Substitutions in a minibinder designed against TsaE

The target was the tRNA threonylcarbamoyladenosine biosynthesis protein TsaE from a Gammaproteobacteria bacterium.

Target sequence: MTRVIVTSSENETISAGEELAREIKEIKSDRSIVIFLEGELGAGKTTFTKGILKGFNYEELVKSPTYNLVEIHETKSHKVFHFDLYRISEPIELEEIGIDEYLKELKSVSIFEWPKNGESILPSPDFHVQISYKDTEQNNKRELLIS

Starting binder sequence: MTEEEKEEEERRRKDGYLQEATRIYLYLKENGANKDEKIMKVFRKNMKRIRKEKDLEKQKKGVEKLKKLLEEAVRKR

Predicted complex (target, then binder):
């Protein structure tokens, strides 16, 4: 089921991420939850991720994982793996870092930025979030497609 | 320190080691070293050590060997 959310501020994008976290907490399985997070640079991917983590009651600094490949965030309910695959050239590289071990983690959420770079190795996502600019003369809005 | 606090600290240290190992992978790639099978065999061995060993000192040794591997790989490039 695809839904569209238009946000007009950073706080609204954070709130959309919090709502997704609530949906994830309602899933009765302890399996790893996979999120694909797509959008241009600066579109709001890290801001949306801050929202997800806030929904898990995570209060610490959230940094983009671009230079570390993965950022790991421990919350009381879920362990969150935040990947940025921008610098991955071939999907086989995910096997070198042991992506399958992360995906086996119970009560975990794996968020993949730039998921197309891992397409042939990554599983189908449980949630696919696409963030784009929705330009108007008066506001810098974002459109979030969540499926 | 309680058993719960000790376990949480150990998980936090392991997570830090894993993050550093993935960063080392990116540096190896930047230098073309990720295409060298001898280098990657050493990388995989020490990544597995970090993931599978319960002893924090063995996990730390795995990270130190990855740092040394990166230094050697850069020197050859």
């Amino acid at each position: 089921m695809t839904r569209v959310i238009v946000t007009s501020s950073e706080n609204e994008t954070i709130s959309a991420g919090e709502e997704l976290a609530r949906e994830i907490k309602e899933i009765k399985s302890d399996r790893s939850i996979v999120i694909f997070l797509e959008g241009e640079l600066g579109a709001g991917k890290t801001t949306f991720t801050k929202g997800i983590l806030k929904g898990f009651n995570y209060e610490e600094l959230v940094k983009s994982p671009t230079y570390n490949l993965v950022e790991i965030h421990e919350t009381k309910s879920h362990k969150v793996f935040h990947f940025d695959l921008y610098r991955i050239s071939e999907p086989i590289e995910l096997e070198e870092i042991g992506i399958d071990e992360y995906l086996k983690e119970l009560k975990s959420v794996s968020i993949f930025e730039w998921p197309k770079n891992g397409e042939s190795i990554l599983p189908s996502p449980d949630f696919h979030v696409q963030i784009s600019y929705k330009d108007t003369e008066q506001n810098n809005k974002r459109e979030l497609l969540i499926s | 320190m309680t058993e719960e606090e000790k376990e949480e600290e150990e998980r936090r240290r392991k997570d830090g080691y894993l993050q550093e190992a993935t960063r080392i992978y990116l540096y190896l790639k930047e230098n073309g070293a990720n295409k060298d099978e001898k280098i990657m065999k050493v990388f995989r061995k020490n990544m597995k050590r970090i993931r599978k060993e319960k002893d924090l000192e063995k996990q730390k040794k795995g990270v130190e060997k990855l740092k040394k591997l990166l230094e050697e790989a850069v020197r050859k490039r």

All structures and outcomes described here were predicted by a model, and none was measured experimentally.

Step 1, K52R in the binder's second helix, was predicted to improve binding. Both lysine and arginine formed a salt bridge with target Glu101, although the broader guanidinium group may have paired more favorably. New contacts also appeared along the first helix, including a salt bridge from binder Arg12 to target Glu60. This variant became the current lead.

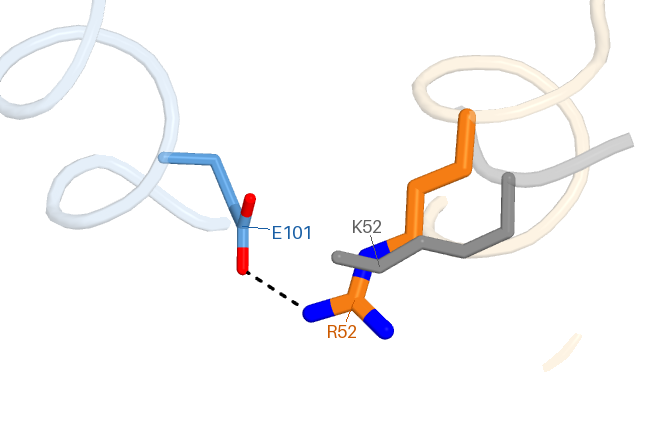
K52R beside target Glu101, with the old side chain in gray, the new one in orange and the target residue in blue. Throughout, dashed lines are the polar contacts of just the one model drawn; some don't hold up in repeat predictions, and the text doesn't count them.

In step 2, L26Y in the first helix made the modelled interface deteriorate sharply. Leucine had rested against target Leu69 and Arg87. Tyrosine kept both, reached target Tyr67 and Asn68, and hydrogen-bonded to the Asp84 backbone, but binder Thr22 lost its bond to the Asn68 backbone. The larger ring may have disturbed the seating of the helix, and leucine was retained.

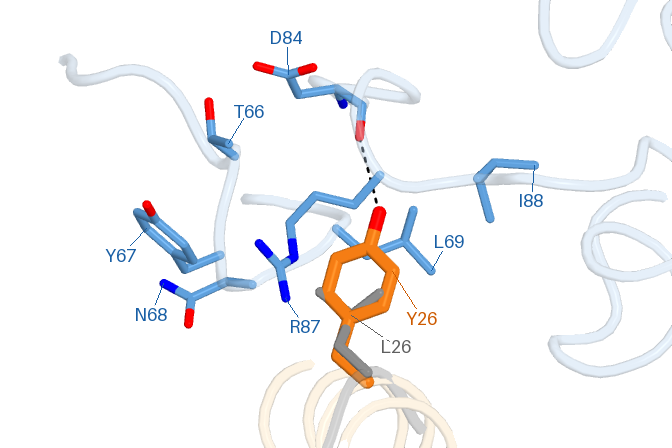
L26Y among target Tyr67, Asn68, Leu69, Asp84 and Arg87.

Step 3 introduced R51V in the second helix and left predicted binding about the same. In the current lead, Arg51 only packed against target Glu101, while valine touched both Glu101 and Tyr102. A positive charge therefore seemed dispensable here. The substitution was not kept.

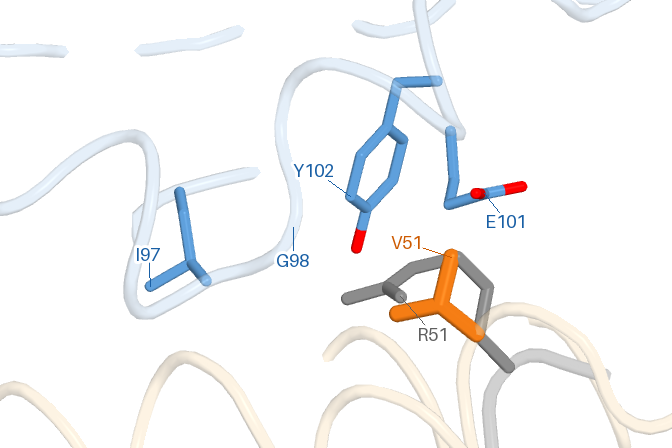
R51V near target Glu101 and Tyr102.

With R51Q in step 4, the binder was predicted to bind more tightly. Glutamine preserved the contact with target Glu101, lay against Gly98 and hydrogen-bonded to the backbone of Ile97 and Gly98. Its neutral amide probably suited the main chain exposed where this target helix gives way to a loop. The current lead now carried Gln51 and Arg52.

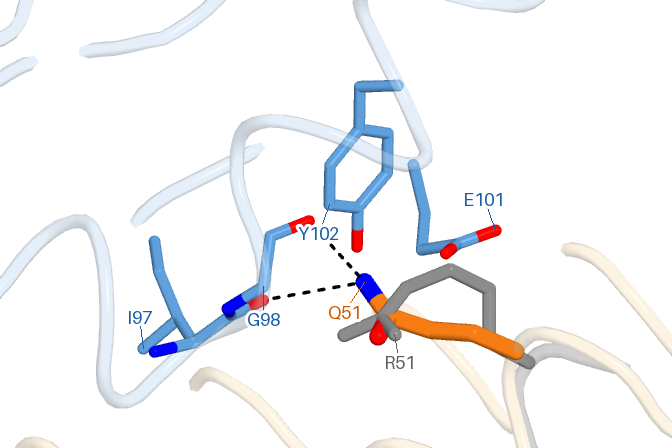
R51Q with target Ile97, Gly98, Glu101 and Tyr102.

Step 5 combined L26G and K29R in the first helix and was predicted to destabilize the complex greatly. Glycine gave up the packing against target Arg87 and only grazed Leu69. Binder Arg29 touched Arg87 and kept the salt bridge to target Glu93, but lacked lysine's hydrogen bonds to Ser89 and the Arg87 backbone. This step alone could not apportion the loss, and both substitutions were discarded.

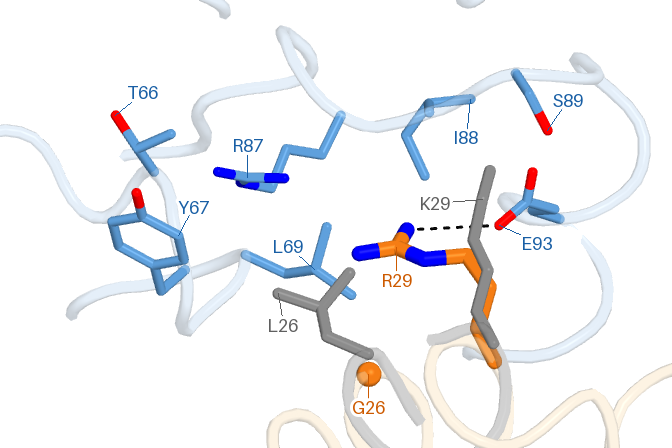
L26G and K29R with target Leu69, Arg87, Ser89 and Glu93.

K29S, in step 6, was predicted to be harmless. Serine scarcely reached target Glu93, and lysine's salt bridge and hydrogen bonds disappeared. Those interactions may have been worth little overall, as is common when polar groups can bond with water instead. Lys29 stayed in the binder.

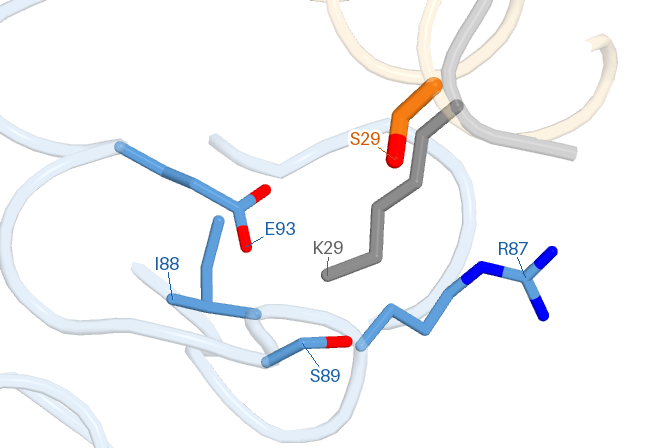
K29S near target Arg87, Ser89 and Glu93.

Step 7 paired G16L with R52K, and the modelled interface neither improved nor deteriorated appreciably. Position 16, in the first helix, made no lasting target contact as either residue, while Lys52 maintained the packing and salt bridge with target Glu101. Elsewhere, binder Phe43 gained contact with target Ile97, and the losses included the bridge from binder Arg12 to target Glu60. Neither substitution was adopted.

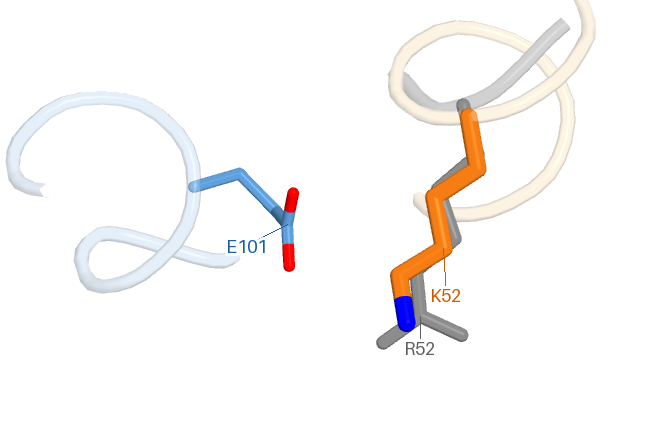
R52K beside target Glu101.

Step 8 made R52K alone, with essentially no change in predicted binding. Lysine still lay against target Glu101, losing the salt bridge but also arginine's proximity to the like-charged target Lys104. These effects may have offset each other, so that arginine's advantage in step 1 was not evident alongside Gln51. The current lead kept Arg52.

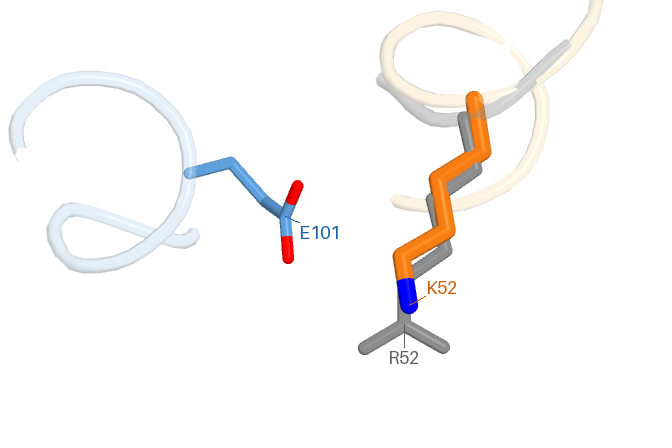
The single substitution R52K with target Glu101.

After K29D in step 9, the binder was predicted to bind far more weakly. Aspartate lost lysine's interactions and placed a negative charge near target Glu93, while binder Leu26 lost contact with target Arg87. Because serine had been tolerated, repulsion was a likelier cause than the missing salt bridge. The variant was dropped.

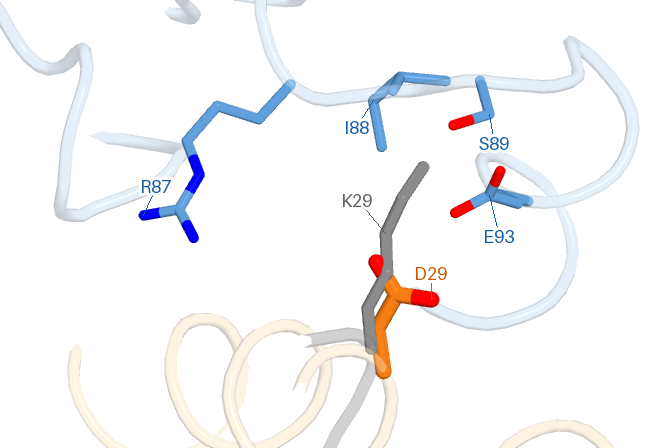
K29D near target Arg87, Ser89 and Glu93.

Step 10, N34E in the loop following the binder's first helix, was predicted to be neutral. Asparagine had only brushed target Glu93, and glutamate made no persistent contact, consistent with a position at the margin of the interface. It was not carried forward.

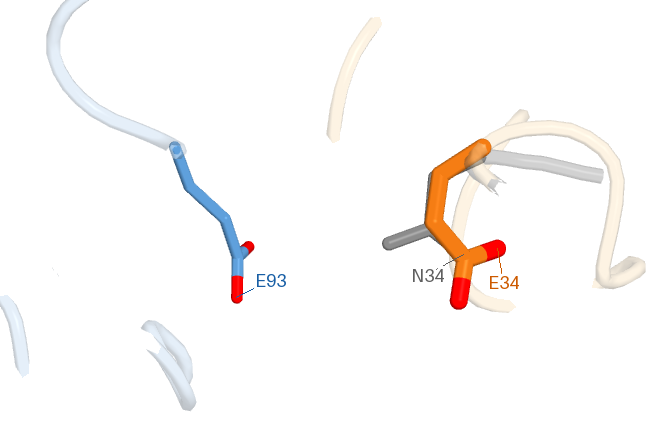
N34E and target Glu93.

R52A in step 11 was predicted to be harmful. Alanine removed both the packing and the salt bridge with target Glu101. Together with the lysine variants, this suggested that the position needed a long, positively charged side chain able to reach that glutamate. Arginine was retained.

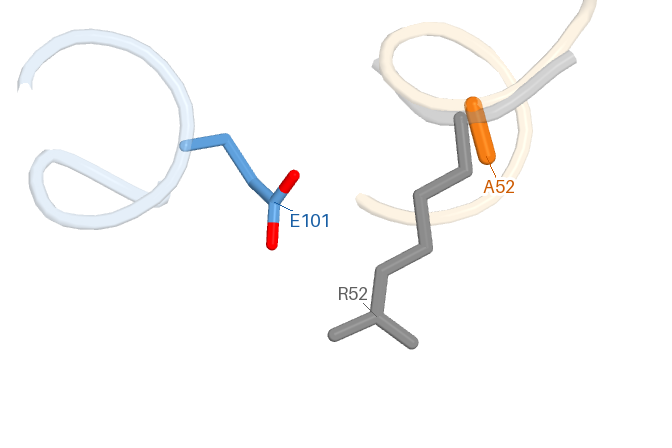
R52A beside target Glu101.

Step 12 made L26G alone, and the design was predicted to bind worse. Without a side chain, the position no longer packed against target Leu69 and Arg87, and glycine may also have loosened the helix. The decline was smaller than in step 5, suggesting that K29R had added to the harm in that pairing. Leucine remained.

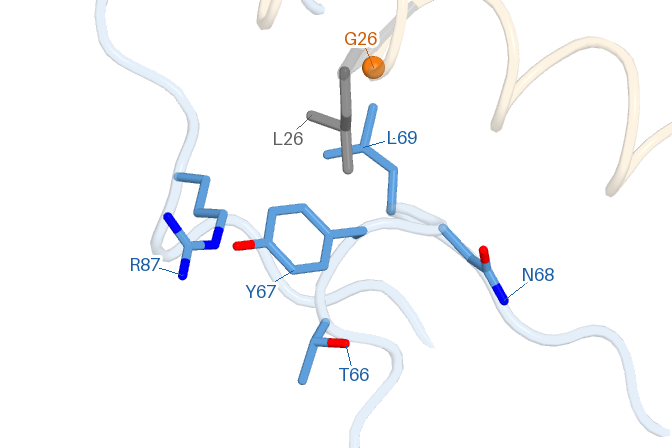
L26G near target Leu69 and Arg87.

In step 13, Q51S was predicted to destabilize the complex severely. Serine still touched target Glu101 but lost the Gly98 packing and the backbone hydrogen bonds to Ile97 and Gly98, presumably through insufficient reach. Valine had also lacked those bonds, though its nonpolar contact with target Tyr102 may have partly compensated. Gln51 was kept.

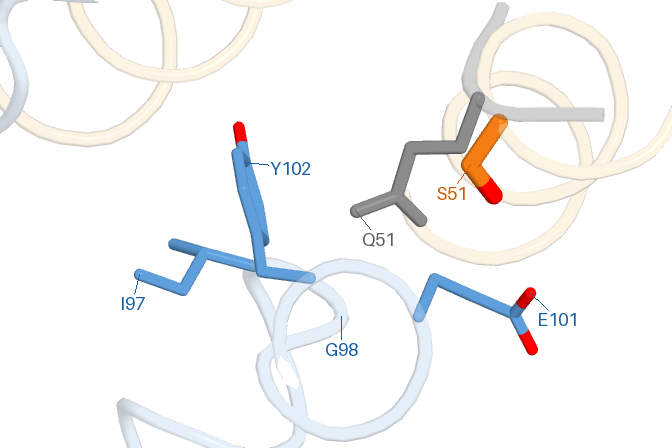
Q51S with target Ile97, Gly98, Glu101 and Tyr102.

Step 14 introduced L26F, giving a binder predicted to bind much worse. Phenylalanine retained the contacts with target Leu69 and Arg87 and added Ile88, while binder Gln19 exchanged packing for hydrogen bonds at target Val70 and Glu71. As with tyrosine, accommodating an aromatic ring may have shifted the helix unfavorably. The substitution was rejected.

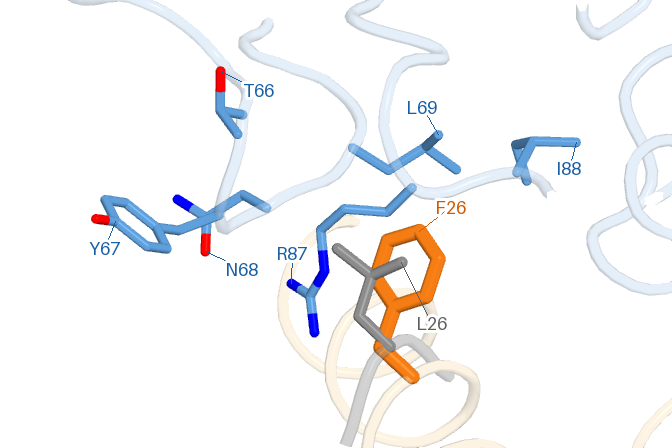
L26F among target Leu69, Arg87 and Ile88.

With T22Y in the first helix, step 15, the modelled interface deteriorated markedly. Threonine had hydrogen-bonded to the target Asn68 backbone and touched Leu69 and Val70. Tyrosine lost that bond and spread across target Tyr67, Asn68, Leu69 and Ile97, while binder Asp15 lost its salt bridge to target Lys79. The ring was probably too bulky for this site and was not retained.

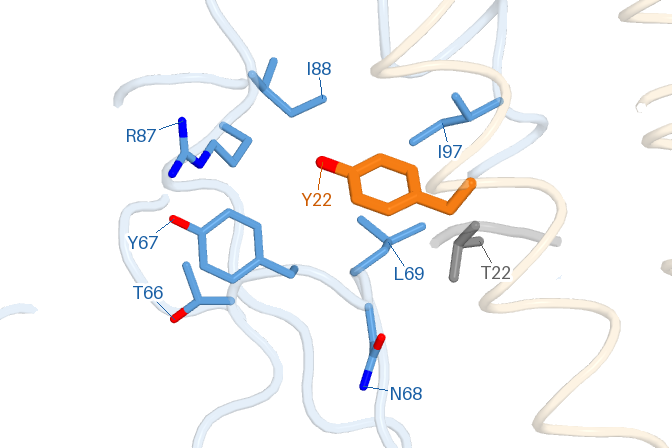
T22Y among target Tyr67, Asn68, Leu69 and Ile97.

Step 16 combined T22S and E30D, both in the first helix, and the pair was predicted to be helpful. Of threonine's contacts, Ser22 kept only that with target Leu69, and Asp30 preserved glutamate's salt bridge to target Arg87. The contacts did not explain the gain, and neither substitution was tested alone. Both entered the current lead.

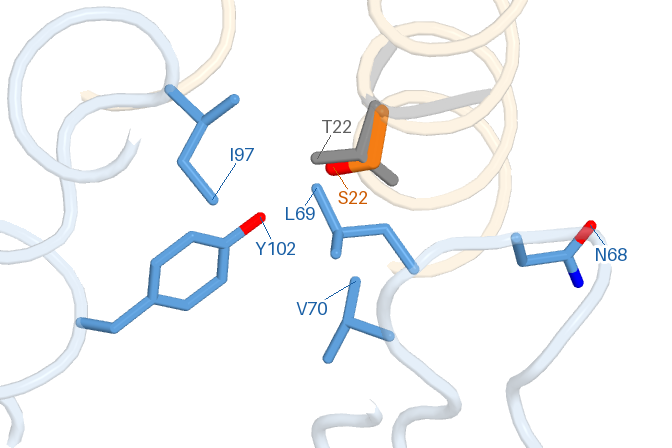
T22S near target Asn68, Leu69 and Val70.

L26Q, in step 17, was predicted to weaken binding. Leucine now packed against target Asn68, Leu69 and Arg87, whereas glutamine made only glancing contact with Tyr67, Leu69 and Arg87. A polar amide was probably a poor match for a surface formed partly by leucine and the aliphatic stem of arginine. Binder Leu26 was kept.

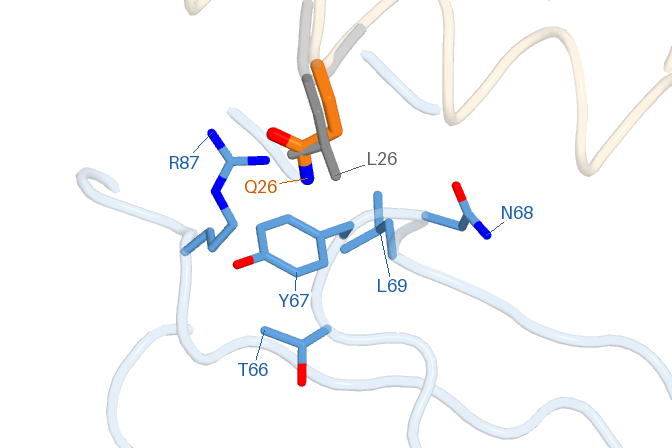
L26Q with target Tyr67, Asn68, Leu69 and Arg87.

Step 18, D15A in the first helix, was predicted to destabilize the complex. Aspartate had packed against target Ile72 and Glu74 and formed a salt bridge with Lys79, whereas alanine merely skimmed Ile72, Phe81 and Tyr102. Binder Arg12 also lost its bridge to target Glu60. Aspartate's favorable contacts apparently outweighed its closeness to the like-charged Glu74, and it was retained.

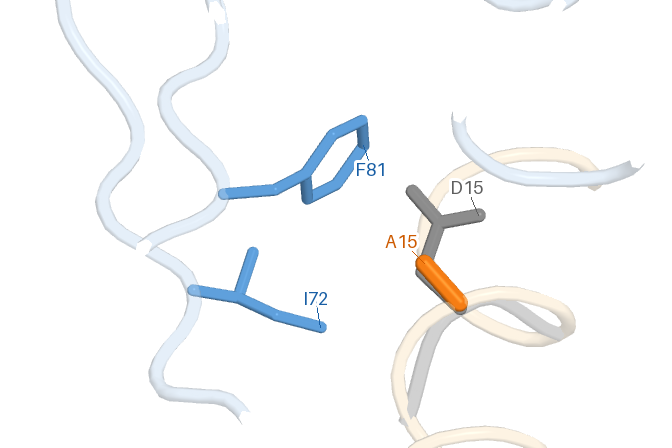
D15A near target Ile72 and Phe81, with the old binder superimposed on the new pose.

The best design was that of step 16, which carried T22S, E30D, R51Q and K52R and was predicted to bind far better than the starting binder.

Final binder sequence: MTEEEKEEEERRRKDGYLQEASRIYLYLKDNGANKDEKIMKVFRKNMKRIQREKDLEKQKKGVEKLKKLLEEAVRKR

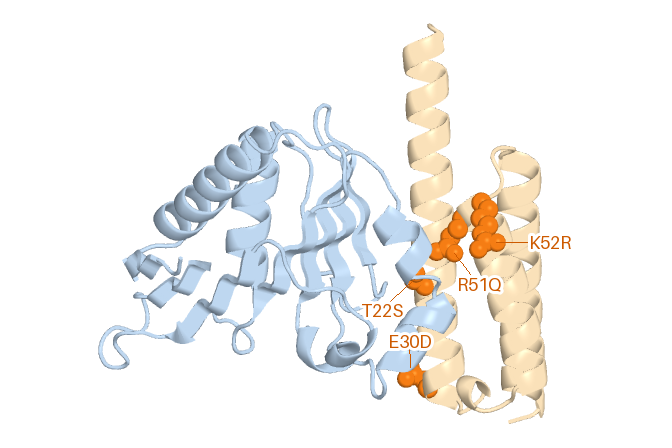
The whole final complex, with the target in pale blue, the binder in pale orange and the side chains that differ from the start as orange spheres.

Overall, the predictions favored a binder that laid compact side chains from its first helix against target Leu69. Leucine at binder position 26 outperformed glycine, glutamine and both aromatic residues tried, and position 22 suited a small residue, either threonine or serine (the latter tested only with Asp30). Aromatic rings at either position were strongly disfavored despite touching more of the target. On the second helix, the predictions favored glutamine at position 51, which reached the backbone of target Ile97 and Gly98, and arginine or lysine at position 52, facing Glu101.

Elsewhere, the favored charges followed the local target surface. Binder position 15 did better with aspartate near target Lys79 than with alanine, while position 29 accepted lysine or serine but not aspartate beside target Glu93. Binder Gln19 against target residues 70 to 72, and binder Tyr25, Met40, Arg44 and Met47 along the target helix bearing Glu93, Glu96 and Ile97, also formed part of the modelled interface, but their side-chain preferences were not tested.